Interviewer: The target is a DNA alkylation repair enzyme from Bacteroidales, possibly one domain of it.
Target sequence: MEKVTDFRRLLSESLSRKIIDQIVTSVSRRPQEFIPLIQLTKDSEIKIAWRATWACEKLCKMYPEWFVPYYEQLIQELPDSPHDGIKRLRLSILYQLPVTGDFPVTLFDYCINHMLSPGESIAVQALCMKLAYKLCMQEQELLRELKVYLENAEPEYYSVGVRCTRKNILKRINSLHKKEK
Starting binder, our first baseline: MKKYNAKEILKELLDSKKYKELEERGLDDIIGLDDDDDDFDSKEEAEAYVESKIEDAEEDLKEEEEEE

In silico complex, binder last:
């Protein structure tokens, strides 16, 4: 029996949380099914791509190591996300992954350019801020620059969700006193 | 010091009849709250934060239903 055909058909049915949970459970038991699922995150039909990405985001919370090989691909795909929900879920996956190896300049630049962009959703702006902070923790000079960007923003121009995230990140930056060199 | 956790606030809101149907549709999965969303000055601030994120998640769920 081929599970790949079952996944695309299941994802095309009426949306239910039970279908997503069923897919997550199936892939957890049969890890070889992960590859067909993650390929569906790029399906030409946005409904299928979104639902596959949702299932993958849940799997990433359980098995982040499965997503480490896709880190660079996810970064490259992020600007071309066809749908806000897919963009948010991709950012959520990236946020869950360990920050190791070379500094991901492209991801950092994306986050800086979108964390205070009013055209982006509240979730995208907030995730970009949180991810930028996570990336900056490796580099004290970048952390100082992030602080300047956030302090220069006028809070009254932003939603409650963005203002809260900005305040929380600034609190964390201000509480950090270590300099690593 | 009191800490307000966004996931705990969401659970309280989902226990209300207003949001119960959204939980069955997967709102808590797609809302994008993290364990480290816990540094709020007041409960009112935490509630406003969660409600703003609910608005994003509802839009995603609405767009999927328009395909029907």
């Amino acid at each position: 029996m081929e599970k790949v055909t079952d996944f695309r058909r299941l994802l095309s049915e009426s949306l239910s949380r039970k279908i997503i949970d069923q897919i997550v459970t199936s892939v957890s038991r049969r890890p070889q099914e992960f590859i067909p699922l993650i390929q569906l995150t790029k399906d030409s039909e946005i409904k299928i791509a979104w639902r596959a990405t949702w299932a993958c985001e849940k799997l990433c919370k359980m098995y982040p190591e499965w997503f480490v090989p896709y880190y660079e691909q996810l970064i490259q795909e992020l600007p071309d996300s066809p749908h806000d929900g897919i963009k948010r879920l991709r950012l959520s996956i990236l946020y869950q992954l360990p920050v190791t190896g070379d500094f991901p300049v492209t991801l950092f630049d994306y986050c800086i350019n979108h964390m205070l962009s009013p055209g982006e959703s509240i979730a995208v702006q907030a995730l970009c801020m949180k991810l930028a902070y996570k990336l900056c923790m490796q580099e004290q000079e970048l952390l100082r620059e992030l602080k300047v960007y956030l302090e220069n923003a006028e809070p009254e121009y932003y939603s409650v969700g963005v203002r809260c995230t900005r305040k929380n990140i600034l609190k964390r930056i201000n509480s950090l006193h270590k300099k690593e060199k | 010091m009191k800490k307000y956790n966004a996931k705990e606030i969401l659970k309280e809101l989902l226990d209300s009849k207003k949001y119960k149907e959204l939980e069955e549709r997967g709102l808590d999965d797609i809302i994008g709250l993290d364990d480290d969303d816990d540094d709020f000055d007041s409960k009112e601030e935490a509630e406003a934060y969660v409600e703003s994120k609910i608005e994003d998640a509802e839009e995603d769920l609405k767009e999927e239903e328009e395909e029907e």
All structures and binding effects here are computed predictions, and only experiments could confirm them. Round 1 is E23Y, on the binder's helix 2. How does it fare?

Designer: It scores above the baseline. In the starting model, E23 meets the target's R17 only through its backbone, by a hydrogen bond. Y23 keeps that bond and also lays its side chain against R17. A plausible reason is that the broad aromatic ring gives the long arginine a surface to rest on, which the glutamate wasn't providing. Y23 joins the baseline.

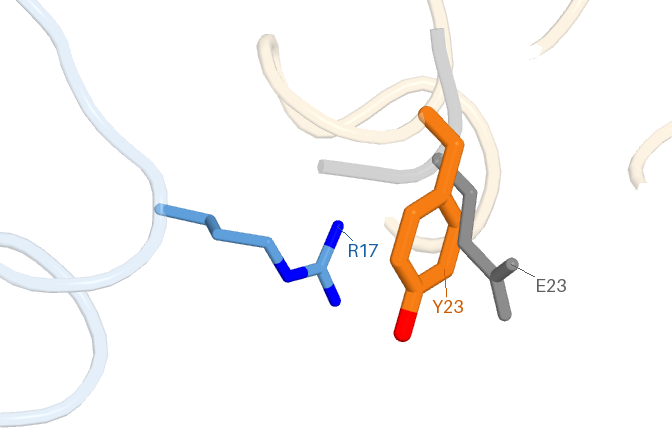
E23Y beside the target's R17, with the old side chain in gray, the new one in orange and the target's residues in blue. In every panel, a dashed line is a polar contact in that particular model; only those that persist from model to model count as bonds in the text.

Interviewer: Round 2 pairs two substitutions on the binder's helix 4, S52D/E64D. What happens?

Designer: Predicted binding is essentially unchanged. S52 hydrogen-bonds to the target's G161 backbone; D52 keeps that and adds hydrogen bonds to S159 and the V160 backbone, plus contact with I122. D64, one carbon shorter than glutamate, still pairs with R51 and touches W50 but no longer reaches K47. Perhaps the gains at 52 and the loss at 64 cancel out, though the pair can't show that. The baseline keeps S52 and E64.

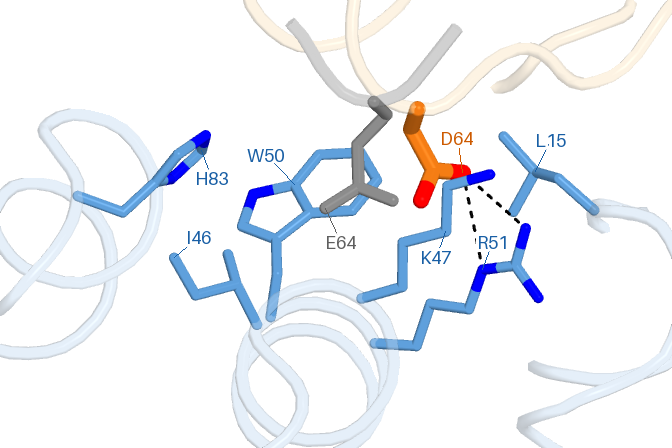
E64D near the target's K47, W50 and R51.

Interviewer: Round 3 returns to helix 2 with Y23N. Does the ring matter?

Designer: The score stays level with the baseline. N23 gives up the tyrosine's broad contact with R17, but its side chain forms a hydrogen bond to the same arginine, and the backbone bond remains. My inference is that a small polar group can satisfy R17 about as well as an aromatic one. Y23 stays in the baseline.

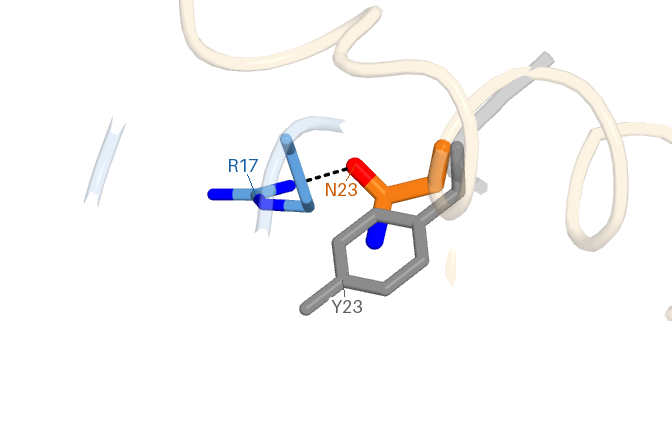
Y23N at the target's R17.

Interviewer: Round 4 is I30R/L33P. Residue 30 is on helix 3 and residue 33 in the loop after it. What is the result?

Designer: Predicted binding is reduced. I30 rests against the target's W50 and W54, while its backbone hydrogen-bonds to R88. R30 stays on W50 but loses W54 and that bond, and its charge now sits close to R88. Two positive charges repel, which may be part of the cost. L33 had no steady partner; P33 touches K61. The two changes aren't separated, and neither is kept.

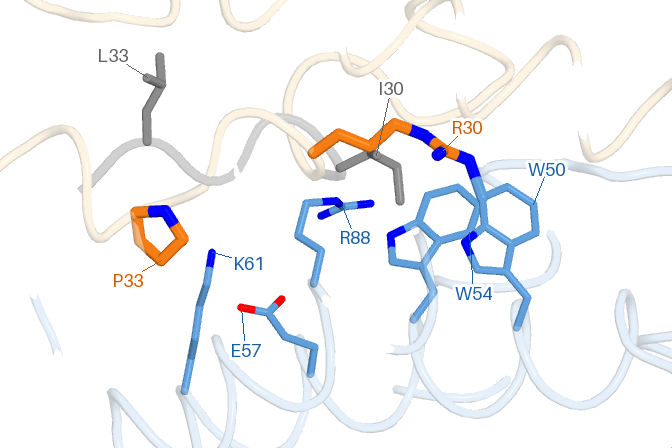
I30R/L33P near the target's W50, W54, K61 and R88.

Interviewer: Round 5 combines D34P, in the same loop, with K53F, in the middle of helix 4. What does the model say?

Designer: The predicted effect is positive. D34 forms a salt bridge with the target's K130, and P34 loses it, having no steady contact of its own. K53 only grazes I122, whereas F53 settles among I122, A123, A126 and G161. A nonpolar ring suits such a small, nonpolar patch, so that contact probably helps, but this round alone can't divide the credit. Both P34 and F53 enter the baseline.

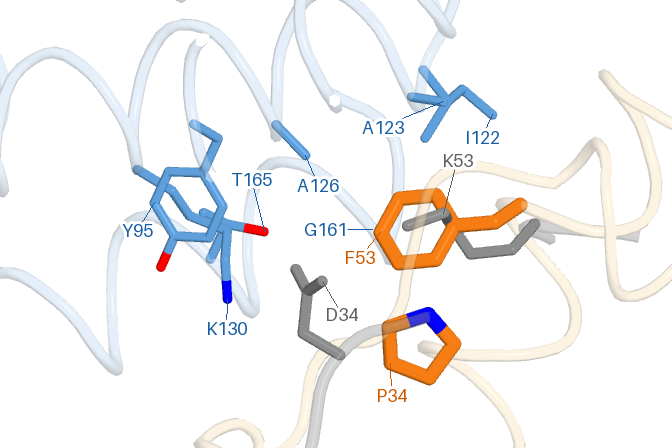
D34P/K53F, with the target's K130 near position 34 and I122, A123, A126 and G161 around position 53.

Interviewer: Round 6 is I30W, putting a much larger side chain on helix 3. Does the extra size pay?

Designer: It scores below the baseline. W30 keeps W50 and the backbone bond to R88, and gains contact with G85, L89 and the R88 side chain, but it leaves W54. The contact list is longer, so it doesn't explain the drop by itself; the bulk may simply fit poorly. I30 remains.

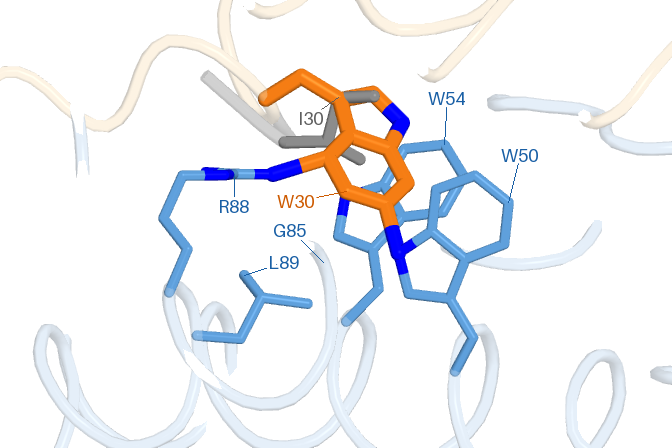
I30W among the target's W50, W54, G85, R88 and L89.

Interviewer: Round 7 is next door, I31G. What does removing that side chain do?

Designer: Predicted binding is unchanged. The backbone of I31 hydrogen-bonds to the target's R88; G31 loses that and makes only passing contact with E57 and S92. Around it, D29 lets go of R17 and W54, while D28 picks up K58 and E24 gains a backbone bond with R17. Those shifts may balance, and the isoleucine side chain had no recorded target contact to lose. The baseline keeps I31.

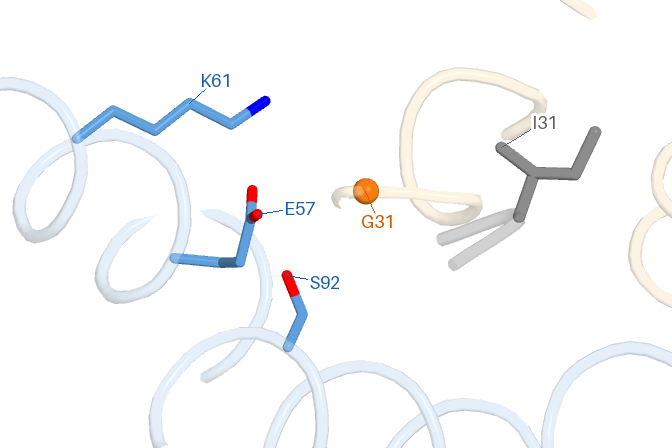
I31G near the target's E57, K61 and S92, with the old binder laid onto the new pose.

Interviewer: Round 8 reverses polarity or charge at two places on helix 4, L61R/E67K. And the outcome?

Designer: The predicted effect is negative. L61 lightly touches the target's W50; R61 turns up against L15 instead, and E64 loses its own contact with L15. E67 had only a slight contact with K47, and K67 has none. Putting a charged side chain against nonpolar L15 may be unfavorable, but the round doesn't isolate either change. L61 and E67 stay.

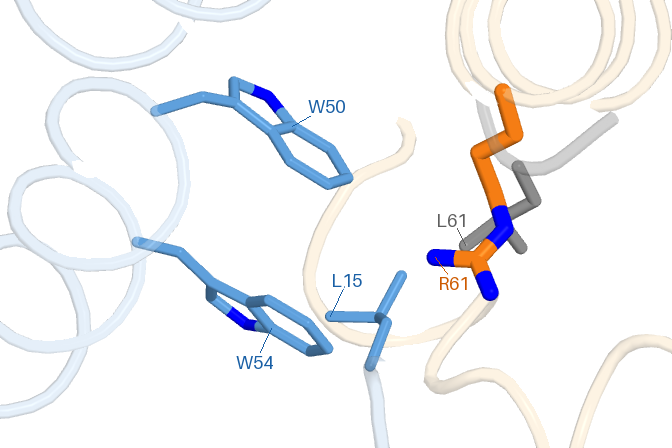
L61R near the target's L15, W50 and W54.

Interviewer: Round 9 is D28S/F53Y, one change on helix 3 and one on helix 4. Tyrosine is only a hydroxyl away from phenylalanine. Is that close enough?

Designer: This pair scores far below the baseline. D28 has a salt bridge with the target's R17, and S28, with no charge, has no steady contact. Y53 keeps A123 but loses I122, A126 and G161. The added hydroxyl may sit badly in a nonpolar patch, yet the lost salt bridge could matter too. D28 and F53 are retained.

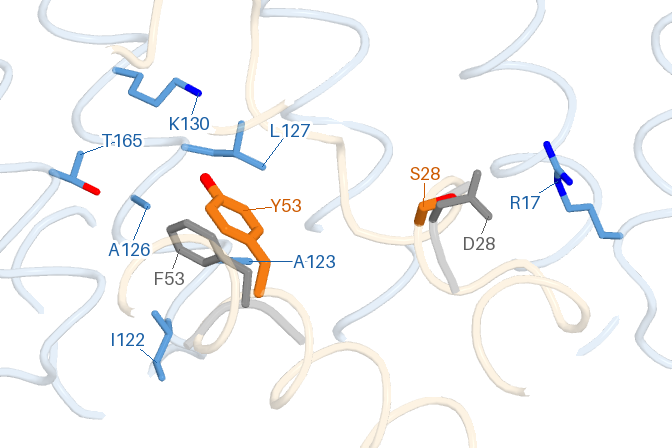
D28S/F53Y, with the target's R17 near position 28 and I122, A123 and A126 near position 53.

Interviewer: Round 10 tests position 53 alone, with F53E. What changes?

Designer: Predicted binding is greatly reduced. E53 touches only A123, where F53 also reached I122, A126 and G161. The nearby S52 loses its hydrogen bond to the G161 backbone as well. Here a single substitution carries the whole effect, and the likely reason is that a charged group is a poor match for this nonpolar surface. F53 stays.

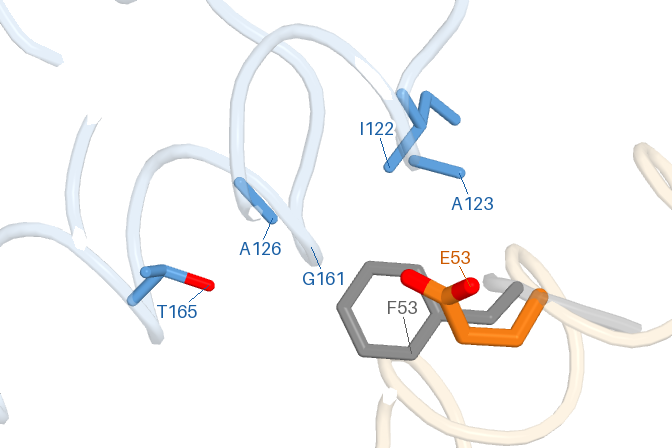
F53E at the target's I122, A123, A126 and G161.

Interviewer: Round 11 is R25M/S52H, on helices 2 and 4. How do they do together?

Designer: They score far below the baseline. The model finds no placement of this variant it can trust, so there are no new contacts to compare. Beforehand, R25 only brushed the target's W54, while S52 touched I122 and hydrogen-bonded to the G161 backbone. Histidine is much bulkier than serine and might crowd that spot, but nothing here proves it or rules out R25M. Neither change is carried forward.

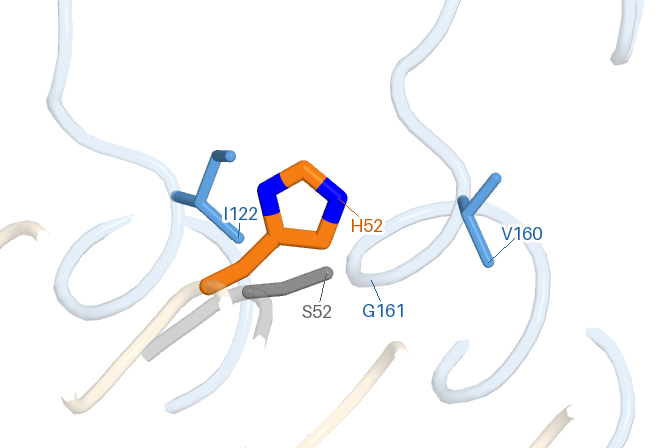
S52H near the target's I122, V160 and G161.

Interviewer: Round 12 is F53Q, polar but uncharged. Where does it land?

Designer: Far below the baseline in predicted binding. Q53, like E53, is left with A123 alone. D56 gains contact with I122 and A123, but S52 again loses the G161 backbone. Since glutamine has no charge, polarity and the missing ring look like sufficient trouble on this nonpolar patch. F53 holds its place.

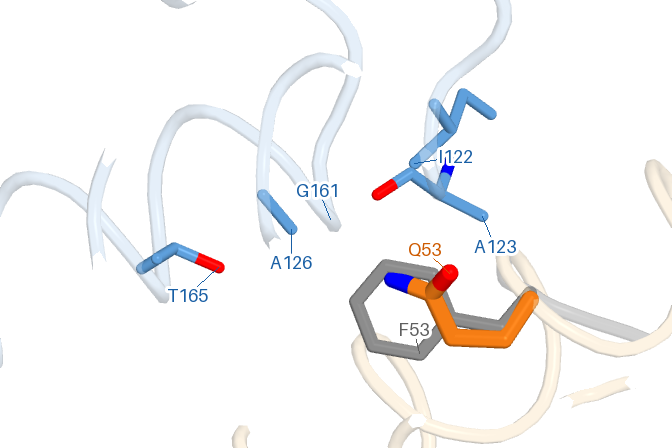
F53Q at the target's I122, A123, A126 and G161.

Interviewer: Round 13 is D28S/L33F, on helix 3 and in the loop that follows. Does a ring help at 33?

Designer: The pair scores below the baseline. S28 barely meets the target's R17, having lost the aspartate's salt bridge. L33 touches A126, L127 and K130; F33 keeps the last two but not A126. Losing a charge pair with R17 is a reasonable suspect, though F33 may contribute. D28 and L33 remain.

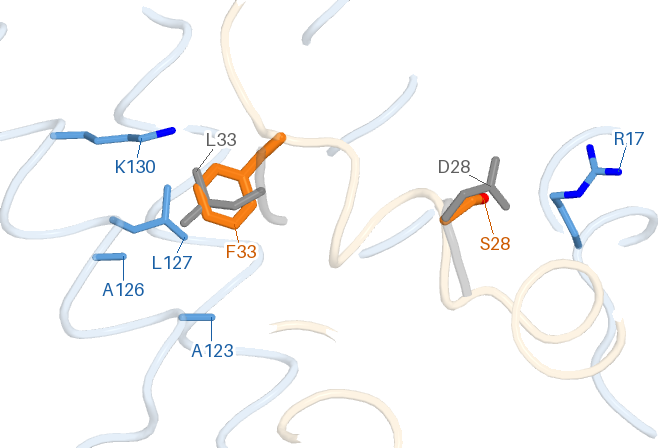
D28S/L33F, with the target's R17 near position 28 and A126, L127 and K130 near position 33.

Interviewer: Round 14 is I31V/E45N, on helices 3 and 4. What do the predictions show?

Designer: Predicted binding is reduced. V31 loses the backbone hydrogen bond to the target's R88. E45 has a salt bridge with K167 and rests on C164; N45, which carries no charge, keeps neither. I31G lost the same R88 bond at no predicted cost, so E45N is the likelier culprit, but the pair leaves that open. Both original residues stay.

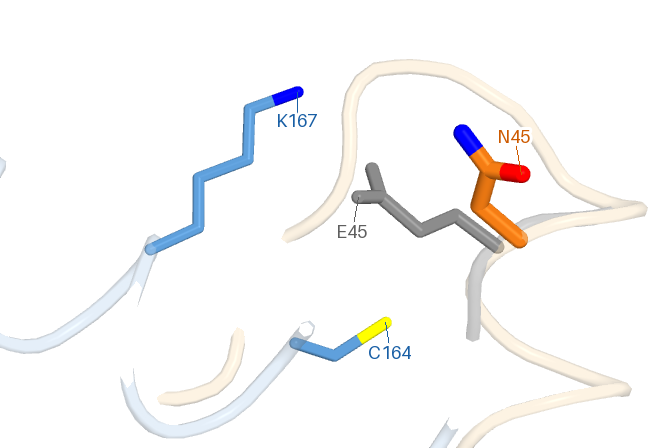
E45N near the target's C164 and K167.

Interviewer: Round 15 brings back I30R/L33P, now on a baseline that has P34 and F53. Same answer?

Designer: No, this time the pair scores above the baseline. R30 now keeps everything I30 had: W50, W54 and the backbone bond to R88. P33 touches A123, A126 and L127, and its backbone hydrogen-bonds to K130. Unlike in round 4, no clash of charge with R88 appears, which may be why arginine is now tolerated. The contacts don't say which of the two helps. R30 and P33 join the baseline.

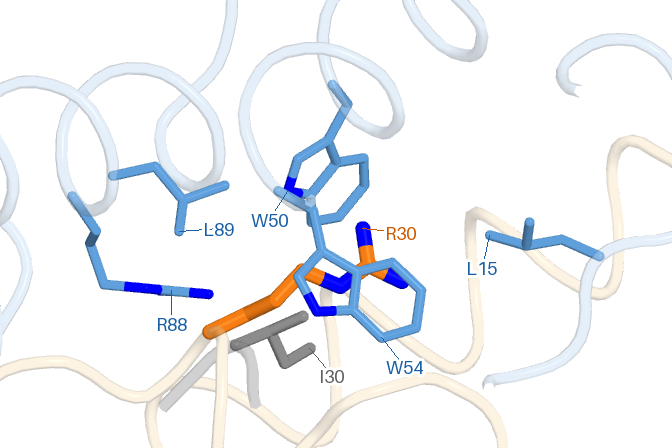
I30R near the target's W50, W54 and R88.

Interviewer: Round 16 is F53W/D60E, both on helix 4. Does a larger ring serve as well?

Designer: It scores far below the baseline. W53 touches only A126, losing I122, A123 and G161. E60 keeps W50 and the salt bridge with R88 but drops H83. Tryptophan is probably too large for the space phenylalanine fills, although D60E could add to the loss. F53 and D60 stay.

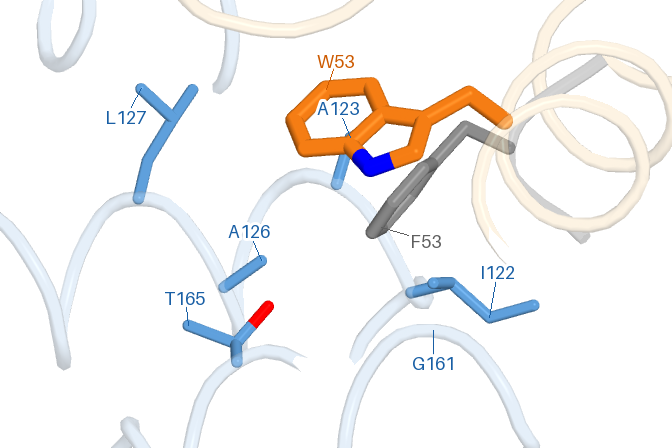
F53W near the target's I122, A123, A126 and G161.

Interviewer: So which design stands at the end?

Designer: The round 15 baseline, which carries E23Y, I30R, L33P, D34P and K53F. It scores far above the starting design in predicted binding.
Final design: MKKYNAKEILKELLDSKKYKELYERGLDDRIGPPDDDDDFDSKEEAEAYVESFIEDAEEDLKEEEEEE

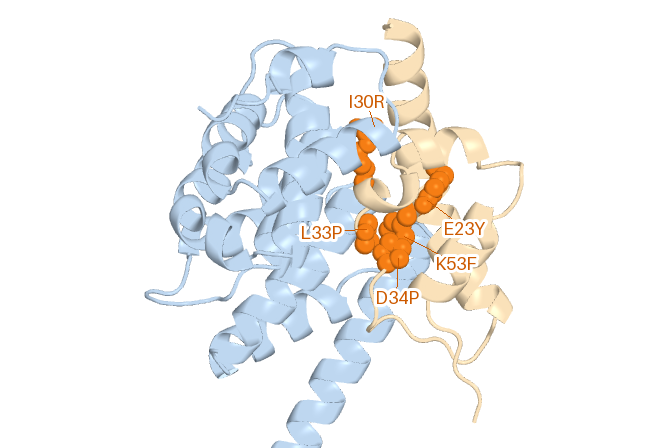
The whole final complex, target in pale blue and binder in pale orange, with the side chains that differ from the start as orange spheres.

Interviewer: What does this target want from a binder?

Designer: Above all, the predictions favor phenylalanine at 53, against the target's I122, A123, A126 and G161. Glutamate and glutamine each fail there alone; tyrosine and tryptophan fail in pairs. Avoid polar groups at that spot, and probably extra bulk.

Around it, the target is rich in positive charge, and acids suit it: D28 for R17, E45 for K167, D60 for R88, and E64 for R51, where aspartate also seems acceptable. The evidence for D28 and E45 comes only from paired substitutions.

At 23, a side chain that engages R17 is favored, whether tyrosine or asparagine. At 52, a small polar residue that bonds to the G161 backbone looks suitable; histidine is doubtful. L61 is best left nonpolar, again on paired evidence.

Position 30 should keep touching both W50 and W54. Tryptophan doesn't, and arginine does so only in the later baseline, together with P33. That is the broader lesson: a substitution's predicted value depends on its surroundings, so one that fails early can merit another try.